The target is a U-box domain-containing protein from Mesangiospermae, possibly only one domain of it. The site lies mainly on its helices, and it sets a mixed chemical problem. W51, L58, L61 and L94 offer greasy surface that should be buried against something equally greasy. Among and around them sit K87, S90, E93 and Q97, whose charges and polar groups need partners if water is to be pushed aside. A good binder must satisfy both demands at once.

Target sequence: MVDEALAILAILASHHEGRAAIGQADTIPVLLEVIRTGSPRNRENAAAILWSLCTSNLEQLKIAKDFGAEEALKDLSETGTDRAKRKAGSILELLQQLEVKEDAVSLSSL

The binder is a nanobody, a single antibody domain that makes most of its contacts through three loops, CDR1 to CDR3. Residues are numbered sequentially along each chain shown.

Starting sequence: EVQLVESGGGLVQPGGSLRLSCVGSGRFDSIFFTGWYRQAPGQEPEFLARIFIDGTTKYADSVKGRFTISRDLAKSTVYLQMDYLKPEDTAVYYCNALDVETEKRAWGQGTQVTVSS

Predicted starting complex, target first:
């Protein structure tokens, strides 16, 4: 049941209108709780939904930070499935961009 | 994926102004933020300014009050207005953007700004 709900939310989060609907619910704290304590598949799906919400709306990224996303995603980056680890890393990078002092940028590819 | 091209650099006297442009192509609607950095010879890259998808801006303290980031969404362009330029602003200026689809930063090639008498 939770797996099916997360899969449906992932589909909705892939669309602009679906993201707006999800964002108006208090979804971020629920997603972070799933990331903290869910099954491996549920944690992976929750991280994917969180990515979609955070990249469509800066306010959602700020809310995620306020609810402890950095700690939860650091844990996920160490303990999740390979896909969950990659998604956690991507979201952690977004969280760093909220700070002015983001300094570790490589220009070697330029 | 998005491609970025900077322009507007050049030689300017101290106290002068320049406006840099960062023109995006491809899936520009997949950009979460665009930022400006600079690198002078022998120095680490320095963050200057960032504009997010909702228009929120952030500035490094070193340029706050002198530099202004802005955008024209219809032209897929982000600008850096640089006023009261000093010799220490001499550097190569780069824009970058976070492409949501690739989950990676895209970088421009850089444009040289030289502030000299």
């Amino acid at each position: 049941m939770v797996d099916e709900a997360l899969a449906i939310l992932a589909i909705l989060a892939s669309h602009h209108e679906g993201r707006a609907a999800i964002g108006q619910a208090d979804t971020i704290p629920v997603l972070l709780e799933v990331i903290r304590t869910g099954s491996p598949r549920n944690r992976e799906n929750a991280a994917a939904i969180l990515w979609s919400l955070c990249t469509s709306n800066l306010e959602q990224l700020k809310i995620a930070k306020d609810f402890g996303a950095e700690e939860a995603l650091k844990d996920l980056s160490e303990t999740g499935t390979d896909r969950a680890k990659r998604k956690a890393g991507s979201i952690l990078e977004l969280l760093q961009q909220l700070e002015v002092k983001e300094d570790a940028v490589s220009l070697s590819s330029l | 994926e998005v491609q970025l091209v900077e322009s507007g650099g050049g030689l300017v006297q101290p106290g002068g102004s320049l406006r840099l442009s960062c023109v995006g192509s491809g899936r520009f609607d997949s950009i979460f933020f665009t930022g400006w950095y600079r690198q002078a010879p022998g120095q680490e890259p320095e963050f200057l300014a960032r504009i997010f998808i909702d228009g929120t801006t952030k500035y490094a303290d070193s340029v706050k009050g002198r530099f202004t980031i802005s955008r024209d969404l219809a032209k897929s362009t982000v600008y850096l207005q640089m006023d009261y330029l000093k010799p220490e602003d001499t550097a190569v200026y780069y824009c970058n953007a976070l492409d949501v689809e690739t989950e990676k930063r895209a970088w421009g090639q850089g444009t040289q700004v030289t502030v000299s008498s």

In the starting design, F32 in CDR1 packs against the target's C54, T55, L58, L61 and L94, while F33 beside it rests on Q97. In CDR2, F52 covers L58, Q97 and L98, and R50 hydrogen-bonds to Q97. In CDR3, V100 sits against W51 and T55, E103 forms a salt bridge with K87, and R105 forms one with E93. Framework residues, W107 among them, reach the target's L107 and L110.

Every pose and every verdict on binding here comes from computed structures; nothing has been measured at the bench. Each variant is compared with the working design, the best one so far.

## Variant 1: R50→T/T56→F/V100→N/E103→Y

Together, these four replacements are predicted to diminish binding severely, so the starting design remains the working design. R50 hydrogen-bonds to Q97, T56 touches L58, V100 packs against W51 and T55, and E103 pairs with K87 while hydrogen-bonding to S90. The model settles on no reliable pose for the variant, so its new contacts cannot be read. One likely contributor is the loss of charge at 103, since neutral tyrosine cannot form a salt bridge with K87. The four effects cannot be separated.

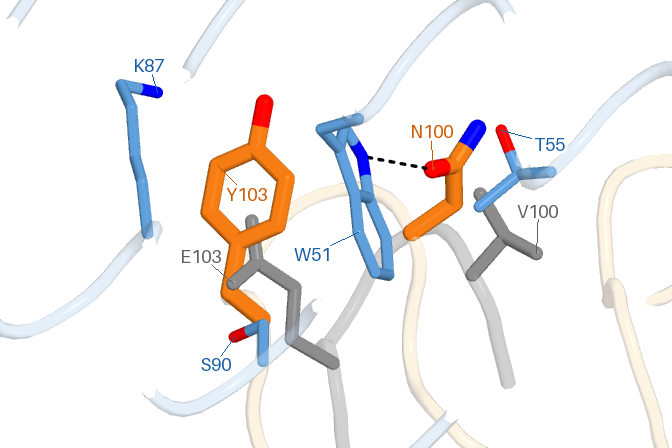
Replacements E103→Y and V100→N in close-up, with the old side chains gray, the new ones orange, and the target's W51, T55, K87 and S90 blue. Here and below, any dashes link polar atoms that lie close in one sampled model; the text follows the consensus of the predictions, so the two can differ.

## Variant 2: R50→N/I53→N/L98→M/R105→Q

This variant is expected to be a stronger binder, and it becomes the working design. N50 makes only slight contact with Q97, where R50 had hydrogen-bonded. N53 gains a side-chain hydrogen bond to the backbone of T55, which I53 merely grazed. M98 reaches E93 as well as L94, and Q105 exchanges the salt bridge to E93 for a hydrogen bond. Perhaps the new polar contact at 53 outweighs what is given up at 50, but the replacements came as a set and none can claim the gain.

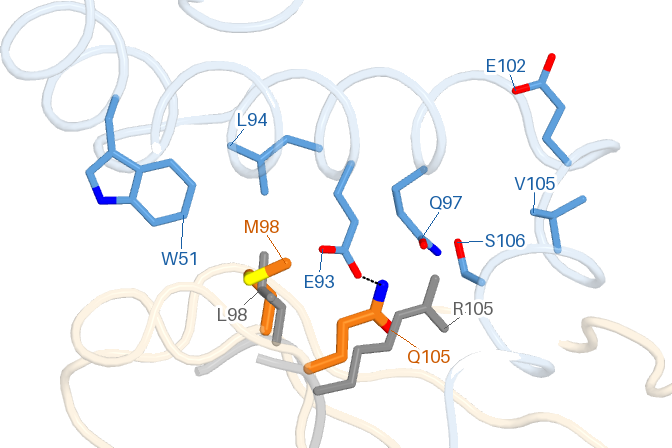
Replacements R105→Q and L98→M in close-up, near the target's W51, E93, L94 and Q97.

## Variant 3: V100→Q

This single replacement is predicted to diminish binding, and the working design stands. V100, in CDR3, packs against W51 and T55, and its backbone hydrogen-bonds to W51. Q100 keeps T55, adding a side-chain hydrogen bond to that residue's backbone, but loses W51. The likely reason is that a polar amide is a poor substitute for a greasy side chain beside tryptophan. The whole pose also shifts, and Q105 loses its hydrogen bond to E93, so the damage may not be purely local.

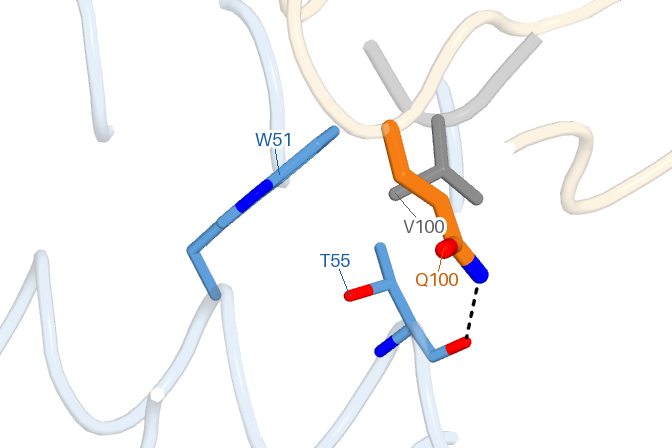
Replacement V100→Q in close-up, beside the target's W51 and T55.

## Variant 4: Q105→L

Here the prediction is a near tie: binding is expected to stay about the same, and the working design is kept. Q105 hydrogen-bonds to E93, whereas L105 can only pack against it. Elsewhere the shifted pose brings F33 onto L94 and lets N50 hydrogen-bond to the backbone of Q97, while E103 loses its side-chain hydrogen bond to S90. It may be that these gains and losses roughly cancel. Either way, the hydrogen bond from 105 does not look decisive.

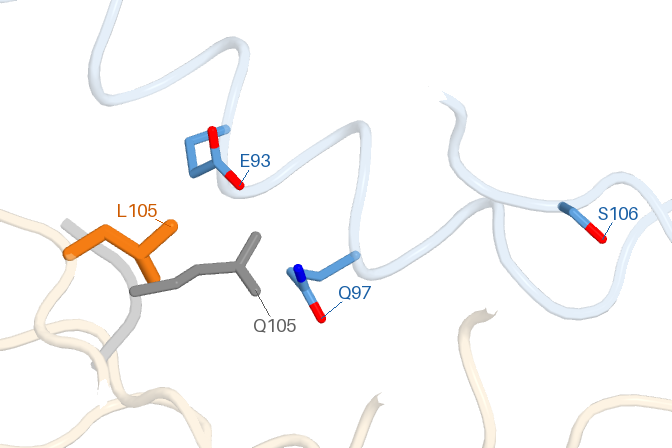
Replacement Q105→L in close-up, near the target's E93 and Q97.

## Variant 5: K58→N

Swapping this one CDR2 residue is predicted to boost binding, and the variant becomes the working design. The surprise is that K58 had a hydrogen bond to the backbone of the target's L98, while N58 has no lasting contact at all. Around it, F33 now reaches L94, N50 hydrogen-bonds to the backbone of Q97, and M98 touches W51. The first two of these also appeared with Q105→L, without any benefit, so they are weak evidence of a cause. The contacts do not settle why losing the lysine helps.

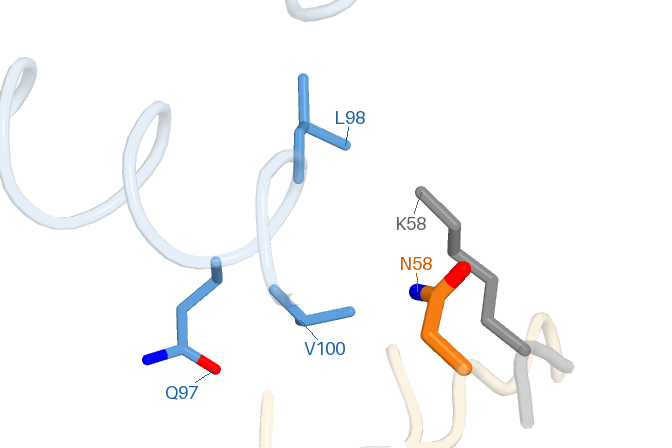
Replacement K58→N in close-up, near the target's Q97, L98 and V100.

## Variant 6: N50→F

Alone, this replacement is expected to give a far weaker binder, and it is not carried forward. N50 sits in CDR2 over Q97, with hydrogen bonds to both its side chain and its backbone. With F50 the model no longer finds a dependable pose. A plausible reason is polarity: phenylalanine's side chain cannot make those hydrogen bonds, and it puts a bulky greasy ring where a small polar group had been. Because nothing else changed, the loss belongs to this position.

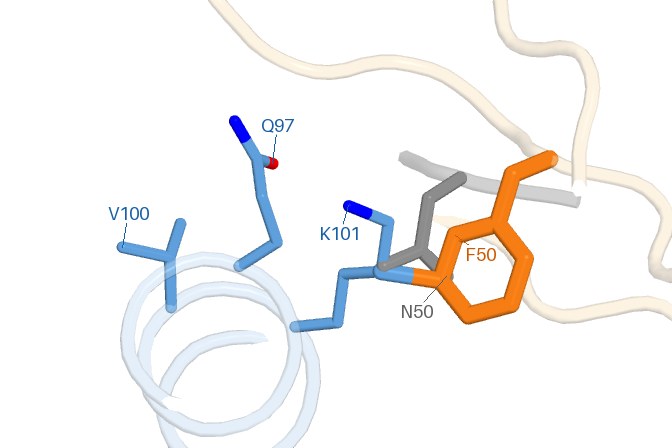
Replacement N50→F in close-up, near the target's Q97, V100 and K101.

## Variant 7: F32→D/F33→Y/N50→W/N58→K

The prediction for this set is a steep loss of binding, which leaves the working design in place. F32 is buried among T55, L58, L61 and L94, F33 lies on L94 and Q97, and N50 holds Q97 by hydrogen bonds. N58 makes no steady contact. No trustworthy pose emerges for the variant. Aspartate at 32 is the most obvious suspect, since a negative charge is costly to bury among leucines, but the other replacements may share the blame.

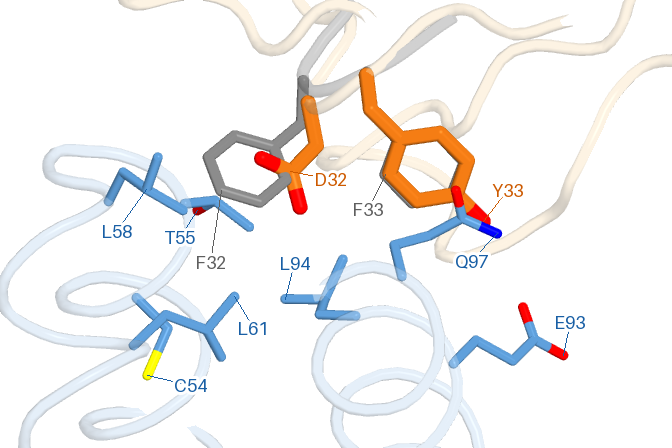
Replacements F32→D and F33→Y, with the variant laid onto the earlier design's pose, near the target's T55, L58, L61 and L94.

## Variant 8: N53→D/T56→I/E103→F

As a trio, these replacements are expected to make a much weaker binder, and the working design is unchanged. N53 only skims T55, and T56 packs against L58. E103 does more: it pairs with K87, touches W51 and hydrogen-bonds to S90 through its own backbone. The variant yields no pose firm enough to interpret. As with tyrosine at this position, phenylalanine has no charge to offer K87, which may explain part of the loss.

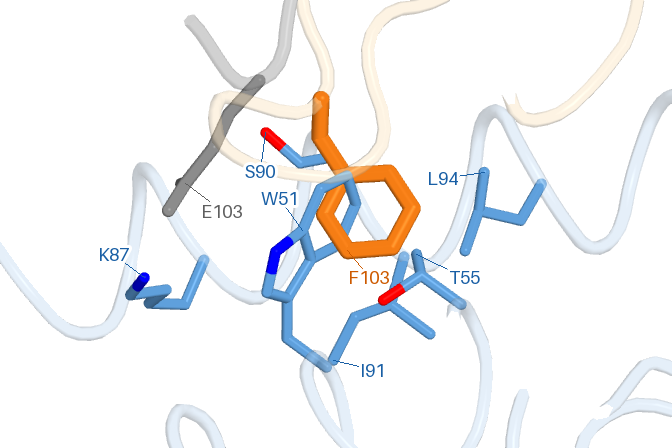
Replacement E103→F, with the variant laid onto the earlier design's pose, near the target's W51, K87 and S90.

## Variant 9: F33→Y/N50→D/F52→L/Y59→G

Binding is predicted to diminish greatly with this combination, so it is set aside. F33 covers L94 and Q97, N50 hydrogen-bonds to Q97, and F52 spreads over L58, Q97 and L98. Y59 has no steady contact to lose. Once more the predicted arrangement is too uncertain to show what replaces them. Leucine is greasy but lacks phenylalanine's flat aromatic face, so poorer cover at 52 is one possible factor among four replacements.

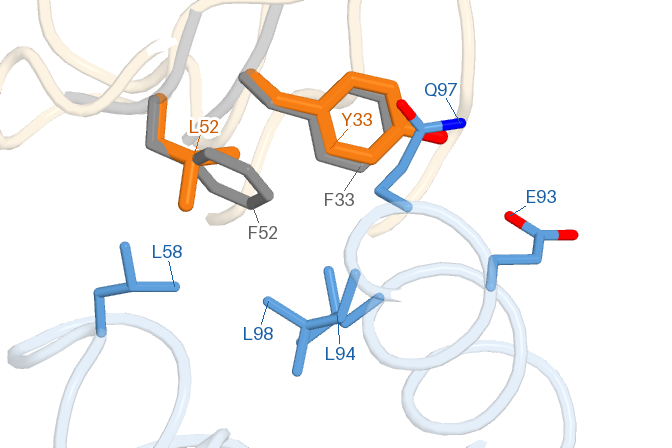
Replacements F33→Y and F52→L, with the variant laid onto the earlier design's pose, near the target's L58, L94, Q97 and L98.

## Variant 10: D54→H/Y59→V/V100→P

This variant is expected to be a far weaker binder, and the working design holds. Here the contacts can be read. H54 trades packing on L58 for a side-chain hydrogen bond to the backbone of S56, and V59, like Y59, touches nothing steadily. P100 keeps T55 and a backbone hydrogen bond to W51, but no longer packs against W51. Less greasy contact there may matter, as it may have with Q100. F33 also loses L94, and Q105 loses its hydrogen bond to E93, so the cause is shared or unclear.

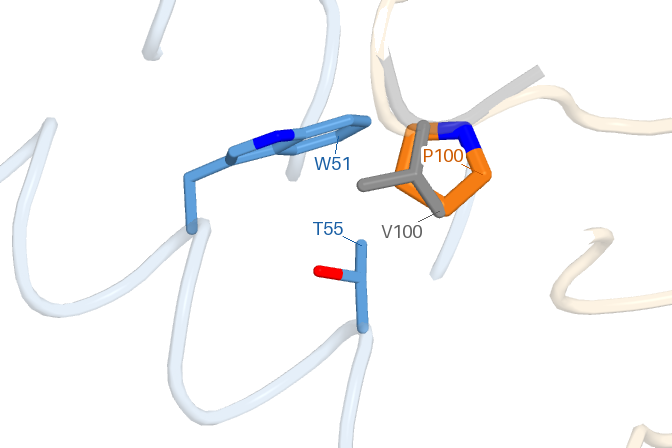
Replacement V100→P in close-up, beside the target's W51 and T55.

## Variant 11: N50→R/F52→Y/N53→V/M98→L

Taken together, these replacements are predicted to diminish binding, though less drastically than the previous set. The working design stays. R50 barely meets Q97, where N50 had hydrogen-bonded. Y52 keeps L58 but loses Q97 and L98, and L98 in the binder keeps L94 but loses W51 and E93. V53 only brushes T55 and S56. The simplest reading is an interface with less contact around Q97, though no single replacement can be held responsible.

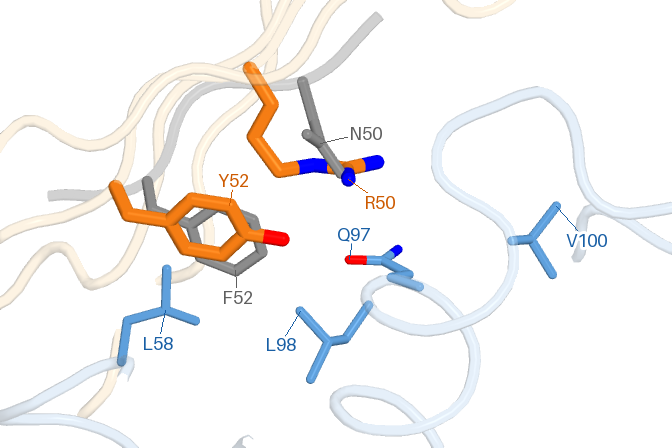
Replacements F52→Y and N50→R in close-up, near the target's L58, Q97, L98 and V100.

## Variant 12: F32→L/F33→Q/F52→I

Replacing three phenylalanines at once is expected to weaken binding severely, and the variant is dropped. F32 fills the space between T55, L58, L61 and L94; F33 lies on L94 and Q97; F52 spans L58, Q97 and L98. The model offers no convincing pose afterwards. A reasonable inference is that the site loses too much aromatic surface in one step, even though leucine and isoleucine remain greasy. How much each position contributes is unknown.

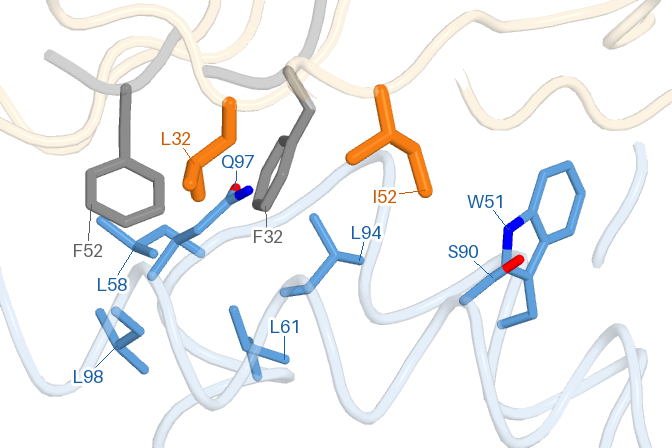
Replacements F32→L and F52→I in close-up, near the target's L58, L61, L94 and Q97.

## Variant 13: F33→L/F52→T/V100→P

Again a large loss of binding is predicted, and the working design does not change. F33 packs on L94 and Q97, F52 on L58, Q97 and L98, and V100 on W51 and T55. With all three replaced, the binder has no well-defined predicted placement. Threonine is smaller and more polar than phenylalanine, so it probably covers the leucines around 52 poorly, but the effects of 33 and 100 are mixed in.

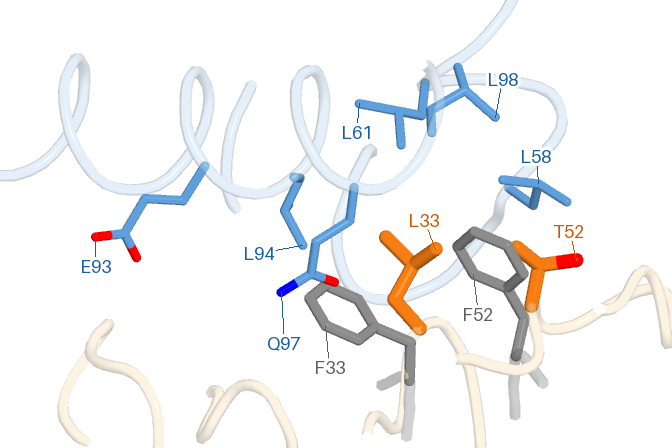
Replacements F33→L and F52→T in close-up, near the target's L58, L94, Q97 and L98.

## Variant 14: F33→Y/D54→E/T56→G

This set is predicted to diminish binding, by a moderate rather than a drastic margin, and is not adopted. Y33 keeps the contacts of F33 with L94 and Q97. E54 still packs on L58 and adds a side-chain hydrogen bond to its backbone. G56, however, loses the contact T56 had with L58, as expected of a residue with no side chain. Q105 also loses its hydrogen bond to E93. The contacts point towards 56 without proving it.

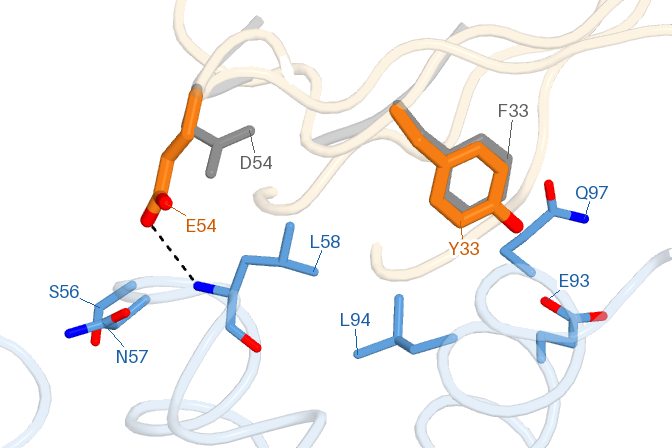
Replacements F33→Y and D54→E in close-up, near the target's S56, L58, L94 and Q97.

## Variant 15: D29→F/S30→R/Y59→T

These three replacements are predicted to boost binding, and the variant becomes the working design. Little of this shows at the altered positions: F29 and T59 make no steady contact, as D29 and Y59 made none, and R30 just brushes T55 and S56. Nearby, F32 adds C54 to its partners, and N53 regains its side-chain hydrogen bond to the backbone of T55. Perhaps the replacements help CDR1 and CDR2 settle indirectly, but the contacts do not establish this or show which one matters.

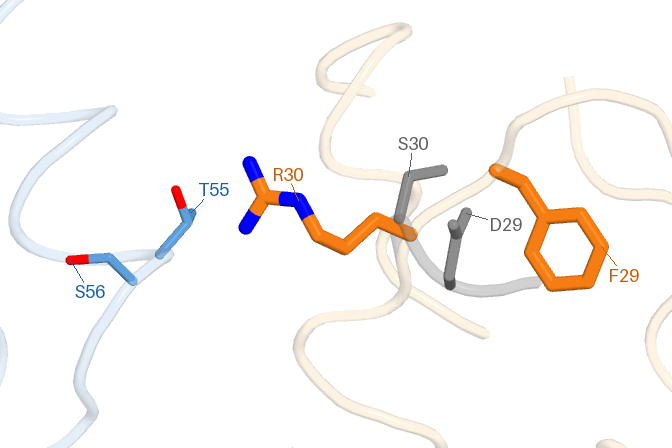
Replacements S30→R and D29→F in close-up, near the target's T55 and S56.

## Variant 16: R30→I/F33→Y/F52→L

The expected result is a far weaker binder, and the working design is retained. R30 had only grazed T55 and S56, so its direct contacts were few. F33 packs on L94 and Q97, and F52 covers L58, Q97 and L98. No pose can be relied on for the variant. Losing the aromatic ring at 52 is a plausible contributor, as before, but it is still not tested alone.

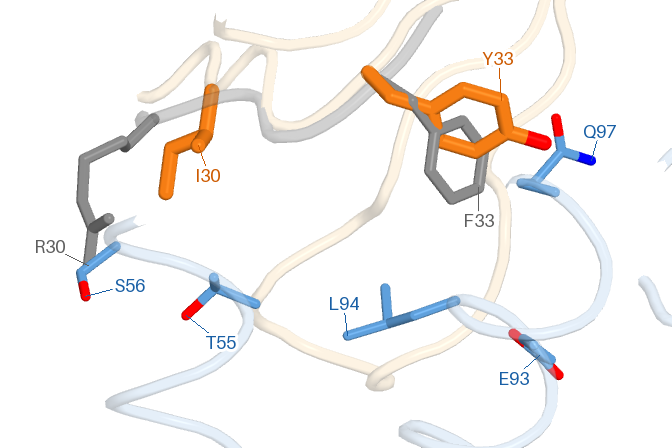
Replacements R30→I and F33→Y, with the variant laid onto the earlier design's pose, near the target's T55, S56, L94 and Q97.

## Variant 17: F32→Y/F33→V/F52→L/D54→G

Binding is predicted to fall sharply with these four replacements, and the working design stays as it was. The binder shifts on the target. Y32 loses every steady contact that F32 had, V33 moves from L94 and Q97 to T55, L52 keeps L58 but leaves Q97 and L98, and G54 merely skims T55 and S56. N53 picks up extra hydrogen bonds to T55 and S56, yet these do not rescue the design. The likeliest reason is the loss of greasy cover over L61 and L94.

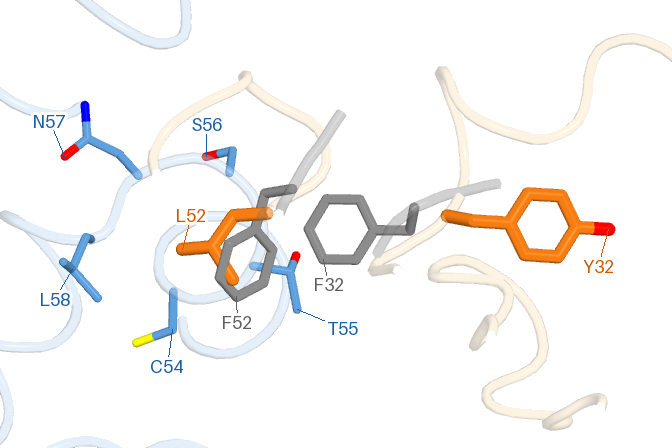
Replacements F52→L and F32→Y, with the old binder laid onto the new pose, near the target's C54, T55, S56 and L58.

## What this target wants

The best design is therefore the one from variant 15, predicted to bind far better than the starting design.

Final sequence: EVQLVESGGGLVQPGGSLRLSCVGSGRFFRIFFTGWYRQAPGQEPEFLANIFNDGTTNTADSVKGRFTISRDLAKSTVYLQMDYLKPEDTAVYYCNAMDVETEKQAWGQGTQVTVSS

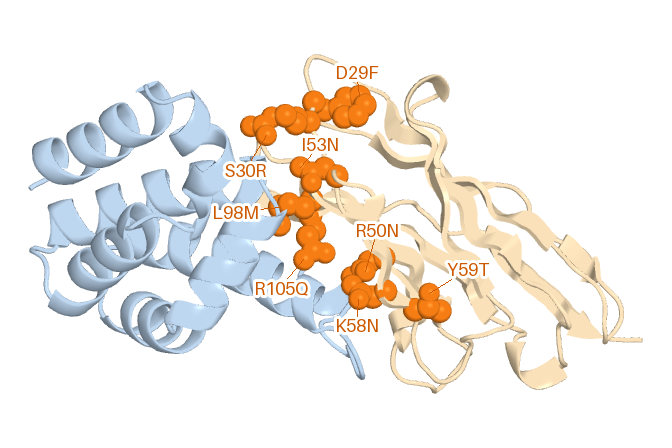
The whole final complex, with the target pale blue, the binder pale orange, and the side chains that differ from the start shown as orange spheres.

The predictions favor a greasy, largely aromatic core edged with well-placed polar groups. Phenylalanine at 32, 33 and 52 covers L58, L61, L94 and Q97. Every variant that alters any of these three positions is predicted to be weaker, including those with leucine or tyrosine, but always alongside other replacements, so the need for each ring is likely rather than proven.

Two positions have firmer support. At 100, a compact greasy valine suits W51 and T55; glutamine alone weakens predicted binding, and asparagine and proline appear only in losing sets. At 50, asparagine suits Q97, and phenylalanine alone is severely damaging. Threonine, tryptophan, aspartate and arginine also fare badly there, though in company.

At 103, glutamate answers the positive charge of K87, and the neutral aromatics tried there came in sets that lost badly. Asparagine at 53 and methionine at 98 arrived in a winning set, and sets that replaced them lost. D54 and T56 both touch L58 and are best left alone on present evidence. At 105 the choice is freer, since leucine and glutamine come out about equal.

Position 58 is a caution against counting contacts: asparagine is predicted to beat lysine while touching nothing steadily. The gain from 29, 30 and 59 is similarly hard to trace. What the predictions advise against is charge or excess polarity in the greasy core, bulk over Q97, and several replacements at once among residues that already fit.